User: The target is a DUF3896 family protein from Robertmurraya.

Target sequence: MEYKERVFVMNYDEIKHDITLKIEGLQKRLDDPDLTPSESEMIQNMIDNYQYISELAEMNHYHRGLL

Starting nanobody binder, numbered sequentially along the chain: QVQLVESGGGLVQAGGSLRLSCAASGRDSSQQLVGWFRQAQGKEREFVATIRWDDEFIYYTNSVKGRFTISRDDATNTVYLQMNSLKPEDTAIYYCAAVIPHRGGNGKGFLFSAYWGQGTQVTVSS

Here is the predicted structure of the unmutated complex.
């Protein structure tokens, strides 16, 4: 029974875990004092896109909202 | 309103390829994501891939990375999913969705409006 539920949750858990790692890496890049404002904006846009997909995956998994 | 029509599904041998199409009419495209989801019999719908129309930001679930490629064609308002090296576990009904985020006044985080296609069956035999 626990095995079966883990199989159904793994797509969501894998996406959330992967996105967390990607965001952490991008946040470390934002700490670089040599970044230009344009580079910082590009990195922040990538973070925002990953956060957006994380929320979409959550909405799909928990059946929240209109998704 | 947005209407979506998937096509390109079918029966294919393991190791084979299929290309799915998602044609949209009445597109409202500025911040729209278009994504592919799939649902195998007896399982919950799972996320497969998405592309943001504006900047072509692309994300794949791990199980399809390196095998599937999402792309878009502005001229035809169509999103494609090229599926290579297909496996029996890829068998599912594939849905495309146009997803529009909004700021939820009544809730936490974002709300999403989704316009779903009818689905196209992909069956991969061993």
């Amino acid at each position: 029974m626990e095995y079966k539920e883990r199989v159904f949750v793994m797509n969501y858990d894998e996406i959330k875990h992967d996105i967390t790692l990607k965001i952490e890496g991008l946040q470390k890049r934002l700490d670089d004092p040599d970044l230009t404002p344009s580079e910082s904006e590009m990195i922040q846009n990538m973070i925002d896109n990953y956060q957006y997909i994380s929320e979409l995956a959550e909405m799909n998994h928990y059946h929240r909202g209109l998704l | 309103q947005v209407q979506l029509v998937e096509s390109g599904g079918g029966l294919v041998q393991a190791g084979g390829s299929l290309r799915l199409s998602c044609a949209a009419s009445g597109r409202d495209s500025s911040q729209q994501l278009v994504g592919w989801f799939r649902q195998a019999q007896g399982k919950e719908r799972e996320f497969v891939a998405t592309i943001r129309w504006d900047d072509e930001f692309i994300y794949y679930t791990n199980s399809v990375k390196g095998r599937f490629t999402i792309s878009r064609d502005d001229a035809t308002n169509t999103v494609y999913l090229q599926m290579n090296s297909l496996k029996p576990e890829d068998t599912a009904i594939y849905y495309c969705a146009a997803v529009i985020p909004h700021r939820g006044g009544n809730g936490k985080g974002f709300l999403f409006s989704a316009y779903w296609g009818q689905g196209t069956q992909v069956t991969v035999s061993s």

Advisor: All structures and binding outcomes here are predictions from modeled complexes, not measurements.

User: The first trial swaps the binder's Gln31 to Asp, in CDR1. Is that expected to enhance or reduce affinity?

Advisor: It is expected to enhance it. The swap replaces a neutral amide with a shorter, negatively charged side chain. Neither holds a steady contact with the target, so the contacts don't explain the gain. Asp31 joins the parent sequence, the best design so far and the base for the next swap.

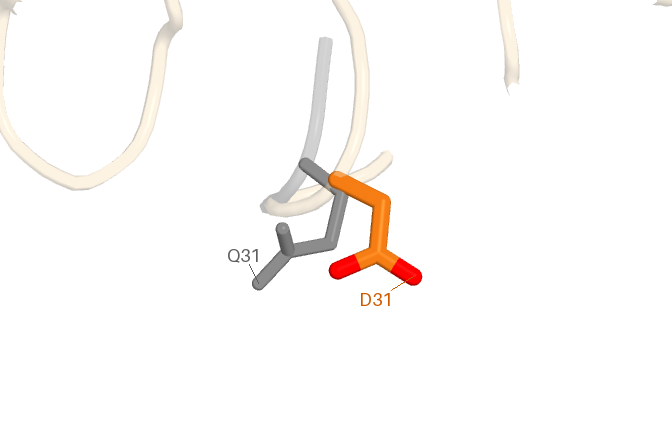
Gln31 to Asp, with the old side chain gray and the new one orange; target residues are blue in the close-ups, but none is near enough to appear here. Here and below, any dashes link polar atoms that lie close in one sampled model; a bond that most other predictions lack is treated as absent in the text.

User: Val99 to Ser, in CDR3, would impair recognition of the target. True?

Advisor: True, predicted recognition is greatly impaired. Val99 rests against the target's Leu56, while the serine variant has no reliable pose. A small polar side chain probably makes a poor partner for that hydrophobic leucine. Valine stays.

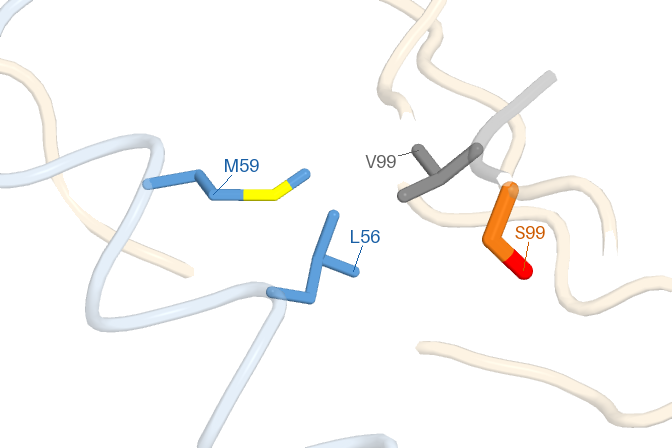
Val99 to Ser, with the target's Leu56 and Met59.

User: Classify binding after Phe57 to Tyr, in CDR2, as increased, decreased or unchanged.

Advisor: Decreased, in the prediction. Phe57 lies against the target's Asn49, Tyr50 and Ile53. Tyrosine adds only a hydroxyl, yet the complex can no longer be modeled with confidence. The site may lack room for a bigger ring system or a partner for its polar group. The parent sequence keeps Phe57.

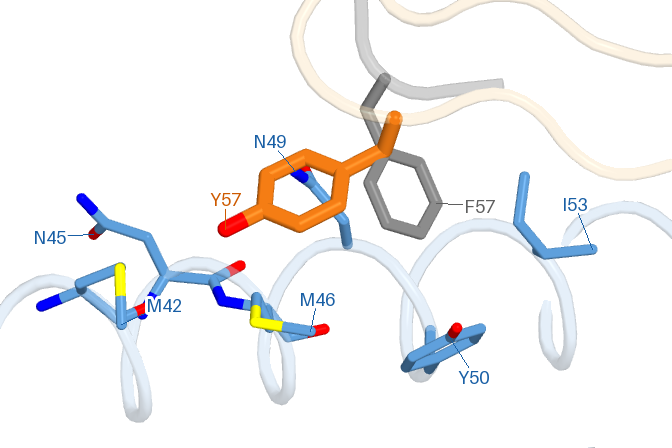
Phe57 to Tyr, with target residues including Met46, Asn49, Tyr50 and Ile53.

User: Is Ala114 to Phe, in CDR3, likely to hurt the interaction?

Advisor: Yes, it is predicted to hurt it badly. Ala114 only grazes the target's Met59, Leu66 and Leu67. Those hydrophobic neighbors might seem to invite a ring, but no dependable pose emerges with one. The space may suit only a small side chain, and the swap is dropped.

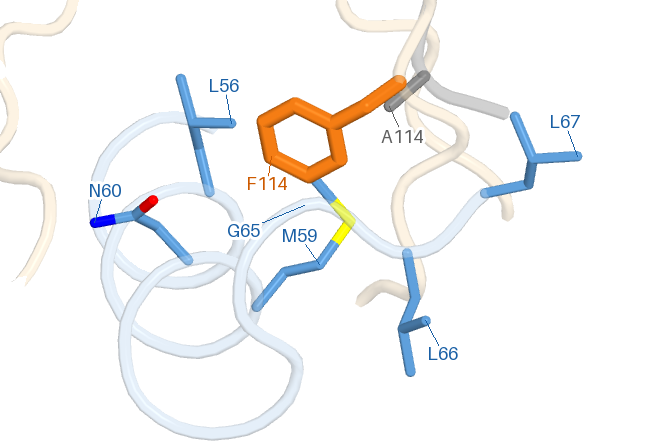
Ala114 to Phe, with target residues including Met59, Leu66 and Leu67.

User: Should Ala114 to Asp raise or lower affinity?

Advisor: It is expected to lower it sharply, again with no trustworthy pose. Aspartate would bring a charge near the target's methionine and leucines, which cannot compensate for it. Taken together, the two swaps suggest that this position needs to be both small and nonpolar. Alanine remains.

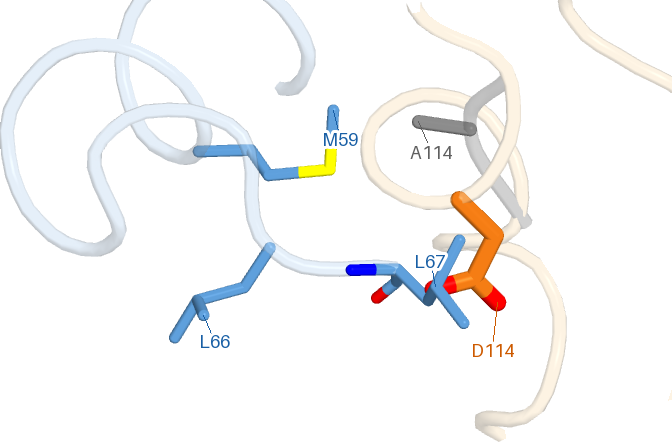
Ala114 to Asp, with the target's Met59, Leu66 and Leu67.

User: True or false: Tyr59 to Leu, in CDR2, would impair recognition.

Advisor: True, and the predicted loss is large. The binder's Tyr59 sits against the target's Ile15, Ile19, Tyr50 and Ile53 and hydrogen-bonds to Asp18, tying together two helical stretches. Leucine is hydrophobic but has neither the flat ring nor the hydroxyl, which may be why its pose is unresolved. It is not carried forward.

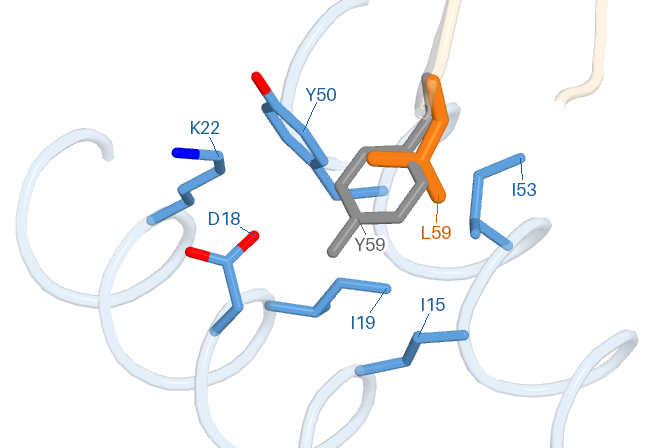
Tyr59 to Leu, with the target's Ile15, Asp18, Ile19, Lys22, Tyr50 and Ile53.

User: Does Asp55 to Glu, in CDR2, leave binding increased, decreased or unchanged?

Advisor: Greatly decreased, as modeled. The binder's Asp55 hydrogen-bonds to the target's Asn49. Glutamate keeps the charge but is one carbon longer, and the variant cannot be placed reliably. Since hydrogen bonds are sensitive to distance and angle, the extra reach plausibly spoils this one. Asp55 is retained.

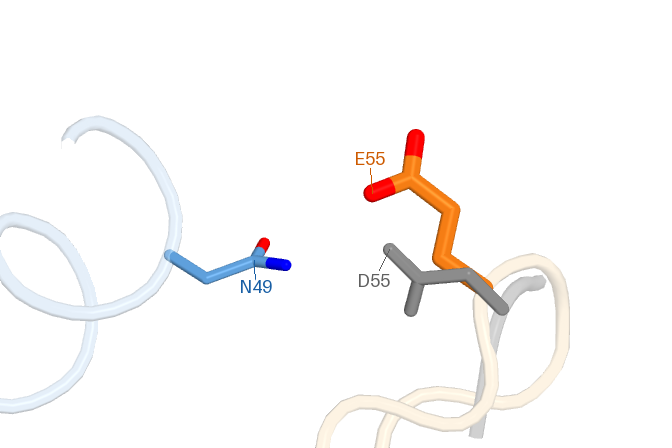
Asp55 to Glu, with the target's Asn49.

User: Would Leu33 to Lys, in CDR1, harm the interaction?

Advisor: Yes, severe harm is predicted. Leu33 leans on the target's Tyr52, whereas lysine leaves the binding arrangement uncertain. Lysine can pair with aromatic rings, but here the cost of burying its charge probably outweighs any such benefit. The parent sequence is unchanged.

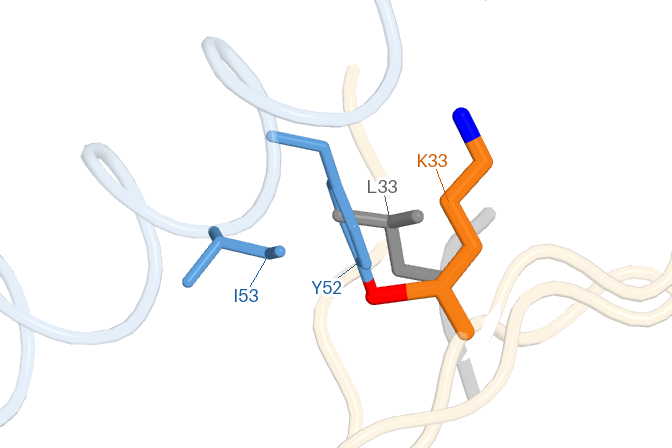
Leu33 to Lys, with the target's Tyr52 and Ile53.

User: Is Phe57 to Trp expected to be affinity-enhancing or affinity-reducing?

Advisor: It is expected to be strongly reducing. Phenylalanine's fit against the target's Asn49, Tyr50 and Ile53 gives way to no convincing pose. Tryptophan is bulkier than tyrosine and fares worse, which suggests a site with little room to spare. Phe57 stays.

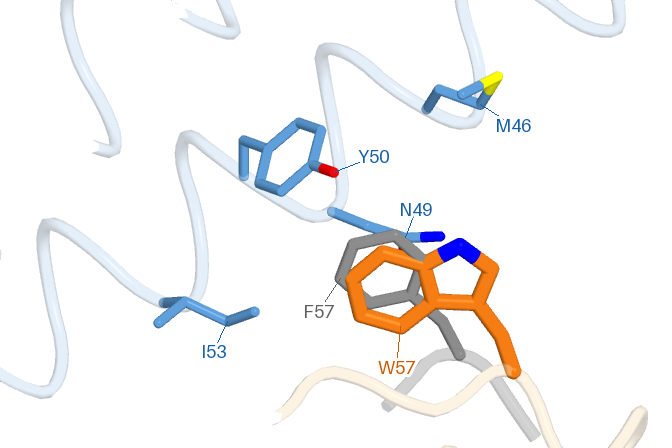
Phe57 to Trp, with the target's Met46, Asn49, Tyr50 and Ile53.

User: Tyr59 to Phe would impair recognition of the target. Is that true?

Advisor: It is; predicted recognition falls steeply, and the pose becomes unreliable. This swap keeps the ring that meets the target's isoleucines and removes only the hydroxyl. That points to the hydrogen bond with the target's Asp18 as an important part of what tyrosine supplies. The swap is discarded.

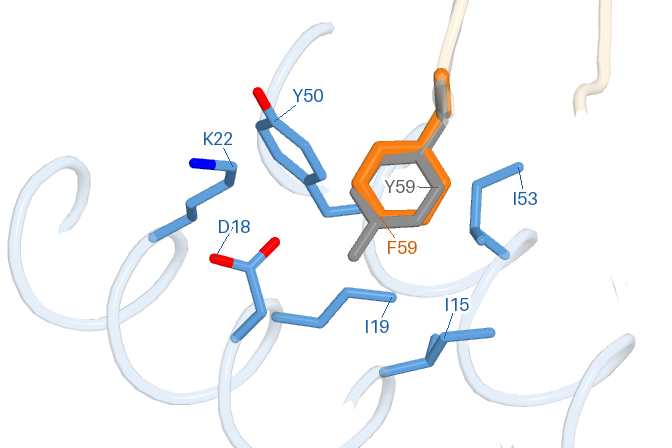
Tyr59 to Phe, with target residues including Ile15, Asp18, Ile19 and Tyr50.

User: How would you classify binding after Tyr59 to Gly: increased, decreased or unchanged?

Advisor: Predicted binding is decreased. Glycine has no side chain to cover the target's hydrophobic patch or reach its Asp18, and it yields no dependable pose. All three replacements lack the hydroxyl and all lose ground, though the contacts don't explain why glycine loses less than leucine or phenylalanine. Tyr59 is kept.

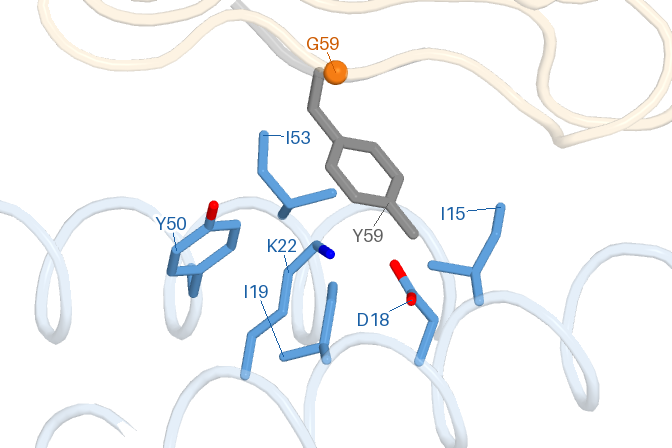
Tyr59 to Gly, with target residues including Ile15, Asp18, Tyr50 and Ile53.

User: Is Pro101 to Arg, in CDR3, likely to hurt the interaction?

Advisor: No, it is predicted to help. Proline lies against the target's Tyr52. Arginine keeps that contact and adds a salt bridge to the target's Glu55, so a long, positive side chain seems to suit an aromatic ring with an acid nearby.

The pose also shifts. The binder's Asp31 gains a backbone hydrogen bond with Tyr52, and its framework residues Phe37 and Glu44 meet the target's Phe8 and Val9, respectively. In exchange, Phe37 leaves the target's Leu56 and Asn60, and the binder's Arg45 loses its backbone hydrogen bond with Asn60. The salt bridge may therefore be only part of the gain. Arg101 enters the parent sequence.

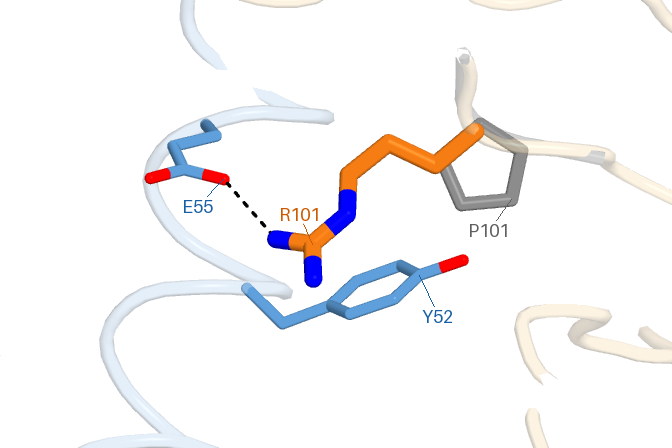
Pro101 to Arg, with the target's Tyr52 and Glu55.

User: Would you expect Asp31 to Asn to enhance or reduce affinity?

Advisor: It is expected to reduce it. Asp31 has a backbone hydrogen bond with the target's Tyr52, but the similarly sized, neutral asparagine only brushes that residue. The pose slides too: the binder's framework regains contacts with the target's Leu56 and Asn60 and gives up those with Phe8 and Val9. Aspartate has now beaten both amides, hinting that its charge matters, although it forms no salt bridge with the target. Asp31 stays.

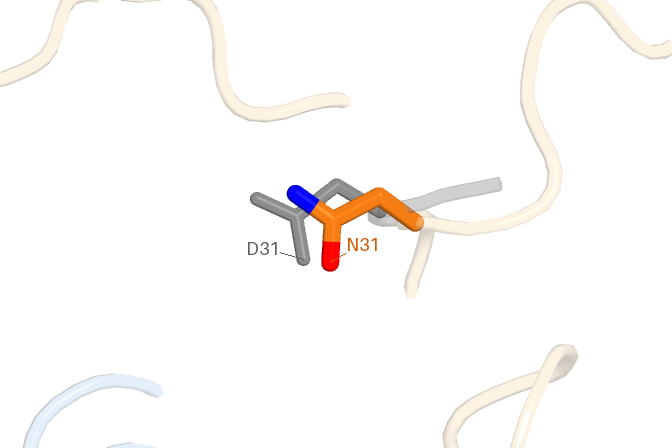
Asp31 to Asn, with no target residue close enough to be drawn.

User: Val99 to Met would impair recognition. True?

Advisor: Not true; predicted recognition improves greatly. In the current parent sequence, valine hardly reaches the target's Tyr52 and Leu56. Methionine settles against Tyr52, Glu55, Leu56 and Met59, and there is a new backbone hydrogen bond with Tyr52. Together with the serine result, this suggests that the site rewards a hydrophobic side chain long enough to fill it.

The pose moves as well, bringing the binder's Leu33 onto the target's Ile53 and Leu56 and returning Phe37 to Leu56, while framework contacts with Phe8 and Val9 disappear. Met99 is carried forward.

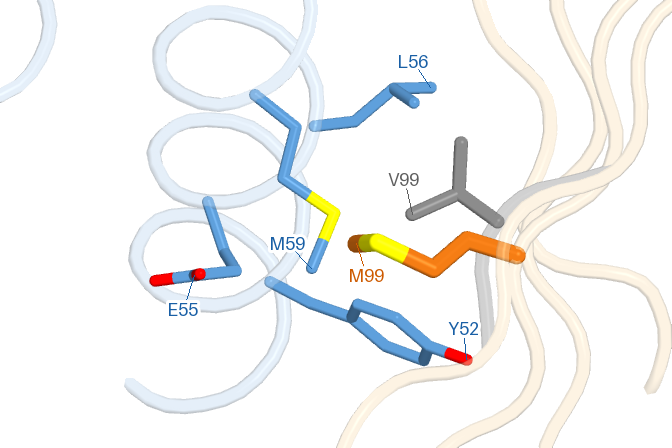
Val99 to Met, with the target's Tyr52, Glu55, Leu56 and Met59.

User: Classify the effect of Phe110 to Pro, in CDR3: is binding increased, decreased or unchanged?

Advisor: Decreased, by prediction. Phe110 touches the target's Glu55 in the starting design but has no steady contact by now, and neither does proline. The binder's Arg101 even regains a salt bridge to Glu55, which the parent sequence currently lacks. The contacts don't account for the loss; proline may restrict the loop's shape. Phe110 remains.

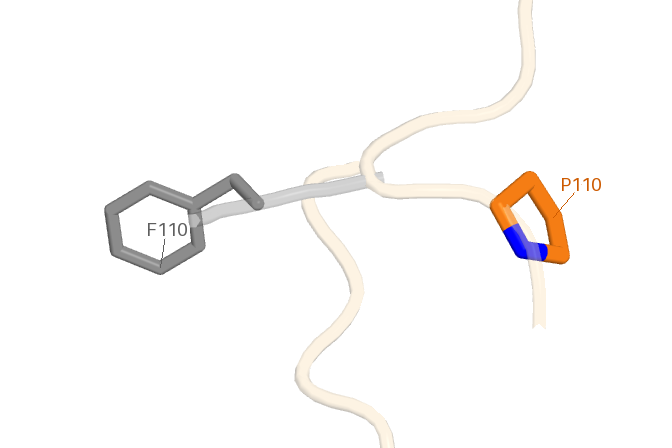
Phe110 to Pro, with no target residue near enough to show.

User: Will Phe112 to Leu, also in CDR3, hurt the interaction?

Advisor: No, the predicted interaction stays about the same. Phe112 rests on the target's Tyr52 and Glu55, while the smaller leucine just skims Glu55. Elsewhere, the binder's Arg101 picks up a salt bridge to Glu55, and its Asp31 comes close to the like-charged Asp48 of the target. These changes may offset each other, or the ring may contribute little. With no clear gain, the parent sequence keeps Phe112.

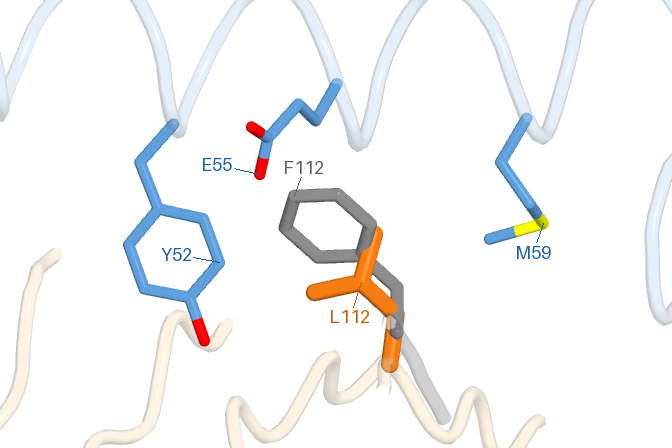
Phe112 to Leu, with the target's Tyr52, Glu55 and Met59.

User: Is Asp54 to Ser, in CDR2, expected to enhance or reduce affinity?

Advisor: It is expected to do neither. Neither aspartate nor serine makes a lasting contact with the target here, which probably explains why removing the charge matters so little. Asp54 is left in place.

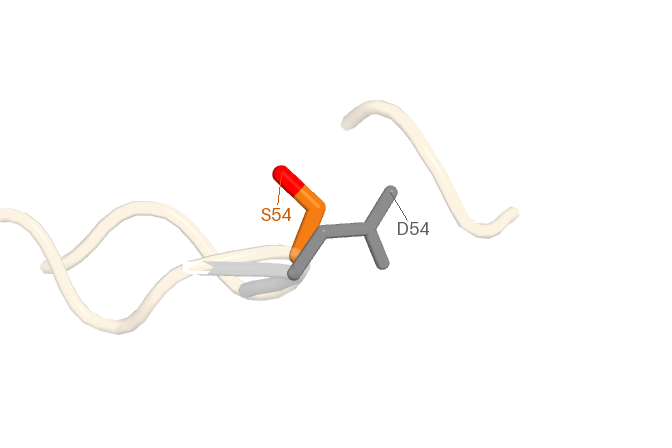
Asp54 to Ser, with no target residue within drawing range.

User: True or false: Arg101 to Leu would impair recognition.

Advisor: True, the predicted impairment is large. In the parent sequence, Arg101 forms a salt bridge with the target's Asp48, lies against Tyr52 and shares a backbone hydrogen bond with it. Leucine cannot form that salt bridge, and no reliable pose is found. Lost charge may not be the whole reason, since uncharged proline supports a pose in the earlier designs. Arg101 stays.

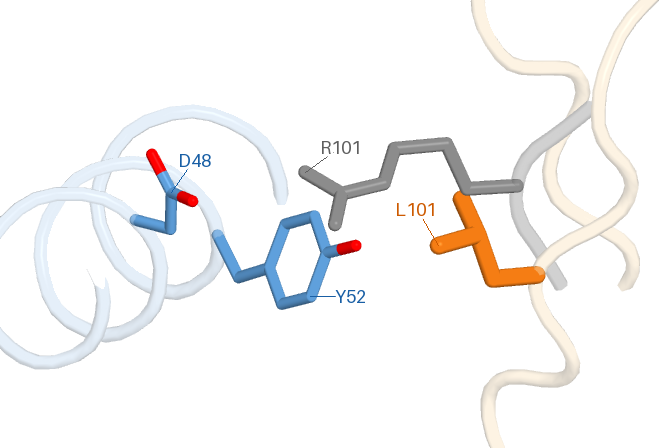
Arg101 to Leu, with the target's Asp48 and Tyr52.

User: Which design is best overall, and what does this target want from a binder?

Advisor: The best design combines Gln31 to Asp, Pro101 to Arg and Val99 to Met. It is predicted to bind far better than the start, with a confidently modeled interface.

Its sequence is: QVQLVESGGGLVQAGGSLRLSCAASGRDSSDQLVGWFRQAQGKEREFVATIRWDDEFIYYTNSVKGRFTISRDDATNTVYLQMNSLKPEDTAIYYCAAMIRHRGGNGKGFLFSAYWGQGTQVTVSS

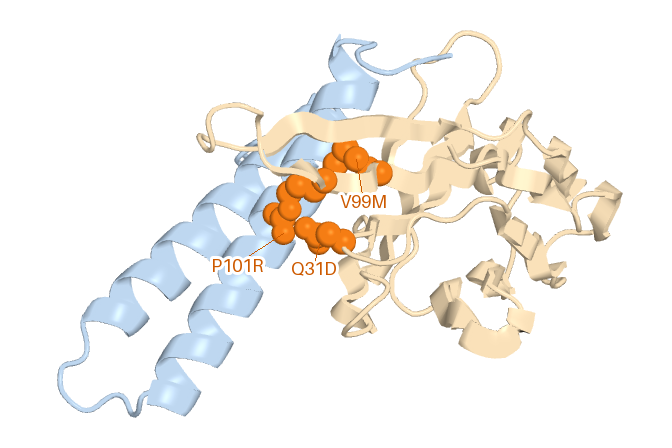
The whole final complex, with the target pale blue, the binder pale orange and the side chains that differ from the start as orange spheres.

The predictions favor hydrophobic cover for the target's helical face around Tyr52, Ile53, Leu56 and Met59. On the binder, that means a long, flexible methionine at 99, leucine at 33, phenylalanine at 57 and a small alanine at 114.

They also favor well-placed polar partners: binder Tyr59 for the target's Asp18, Asp55 for its Asn49, and Arg101 for its acidic Asp48 or Glu55. Aspartate is preferred at 31, for less clear reasons. The binder's framework also contacts the target's Asn11, Ile15 and Asn60, though no trial swaps those framework residues.

The modeled outcomes argue against larger rings at binder position 57, bulk or negative charge at 114, lysine at 33, serine at 99, leucine at 101 and proline at 110. Serine at 54 and leucine at 112 are tolerated, but even removing the hydroxyl from Tyr59 or lengthening Asp55 by one carbon is predicted to cost a great deal.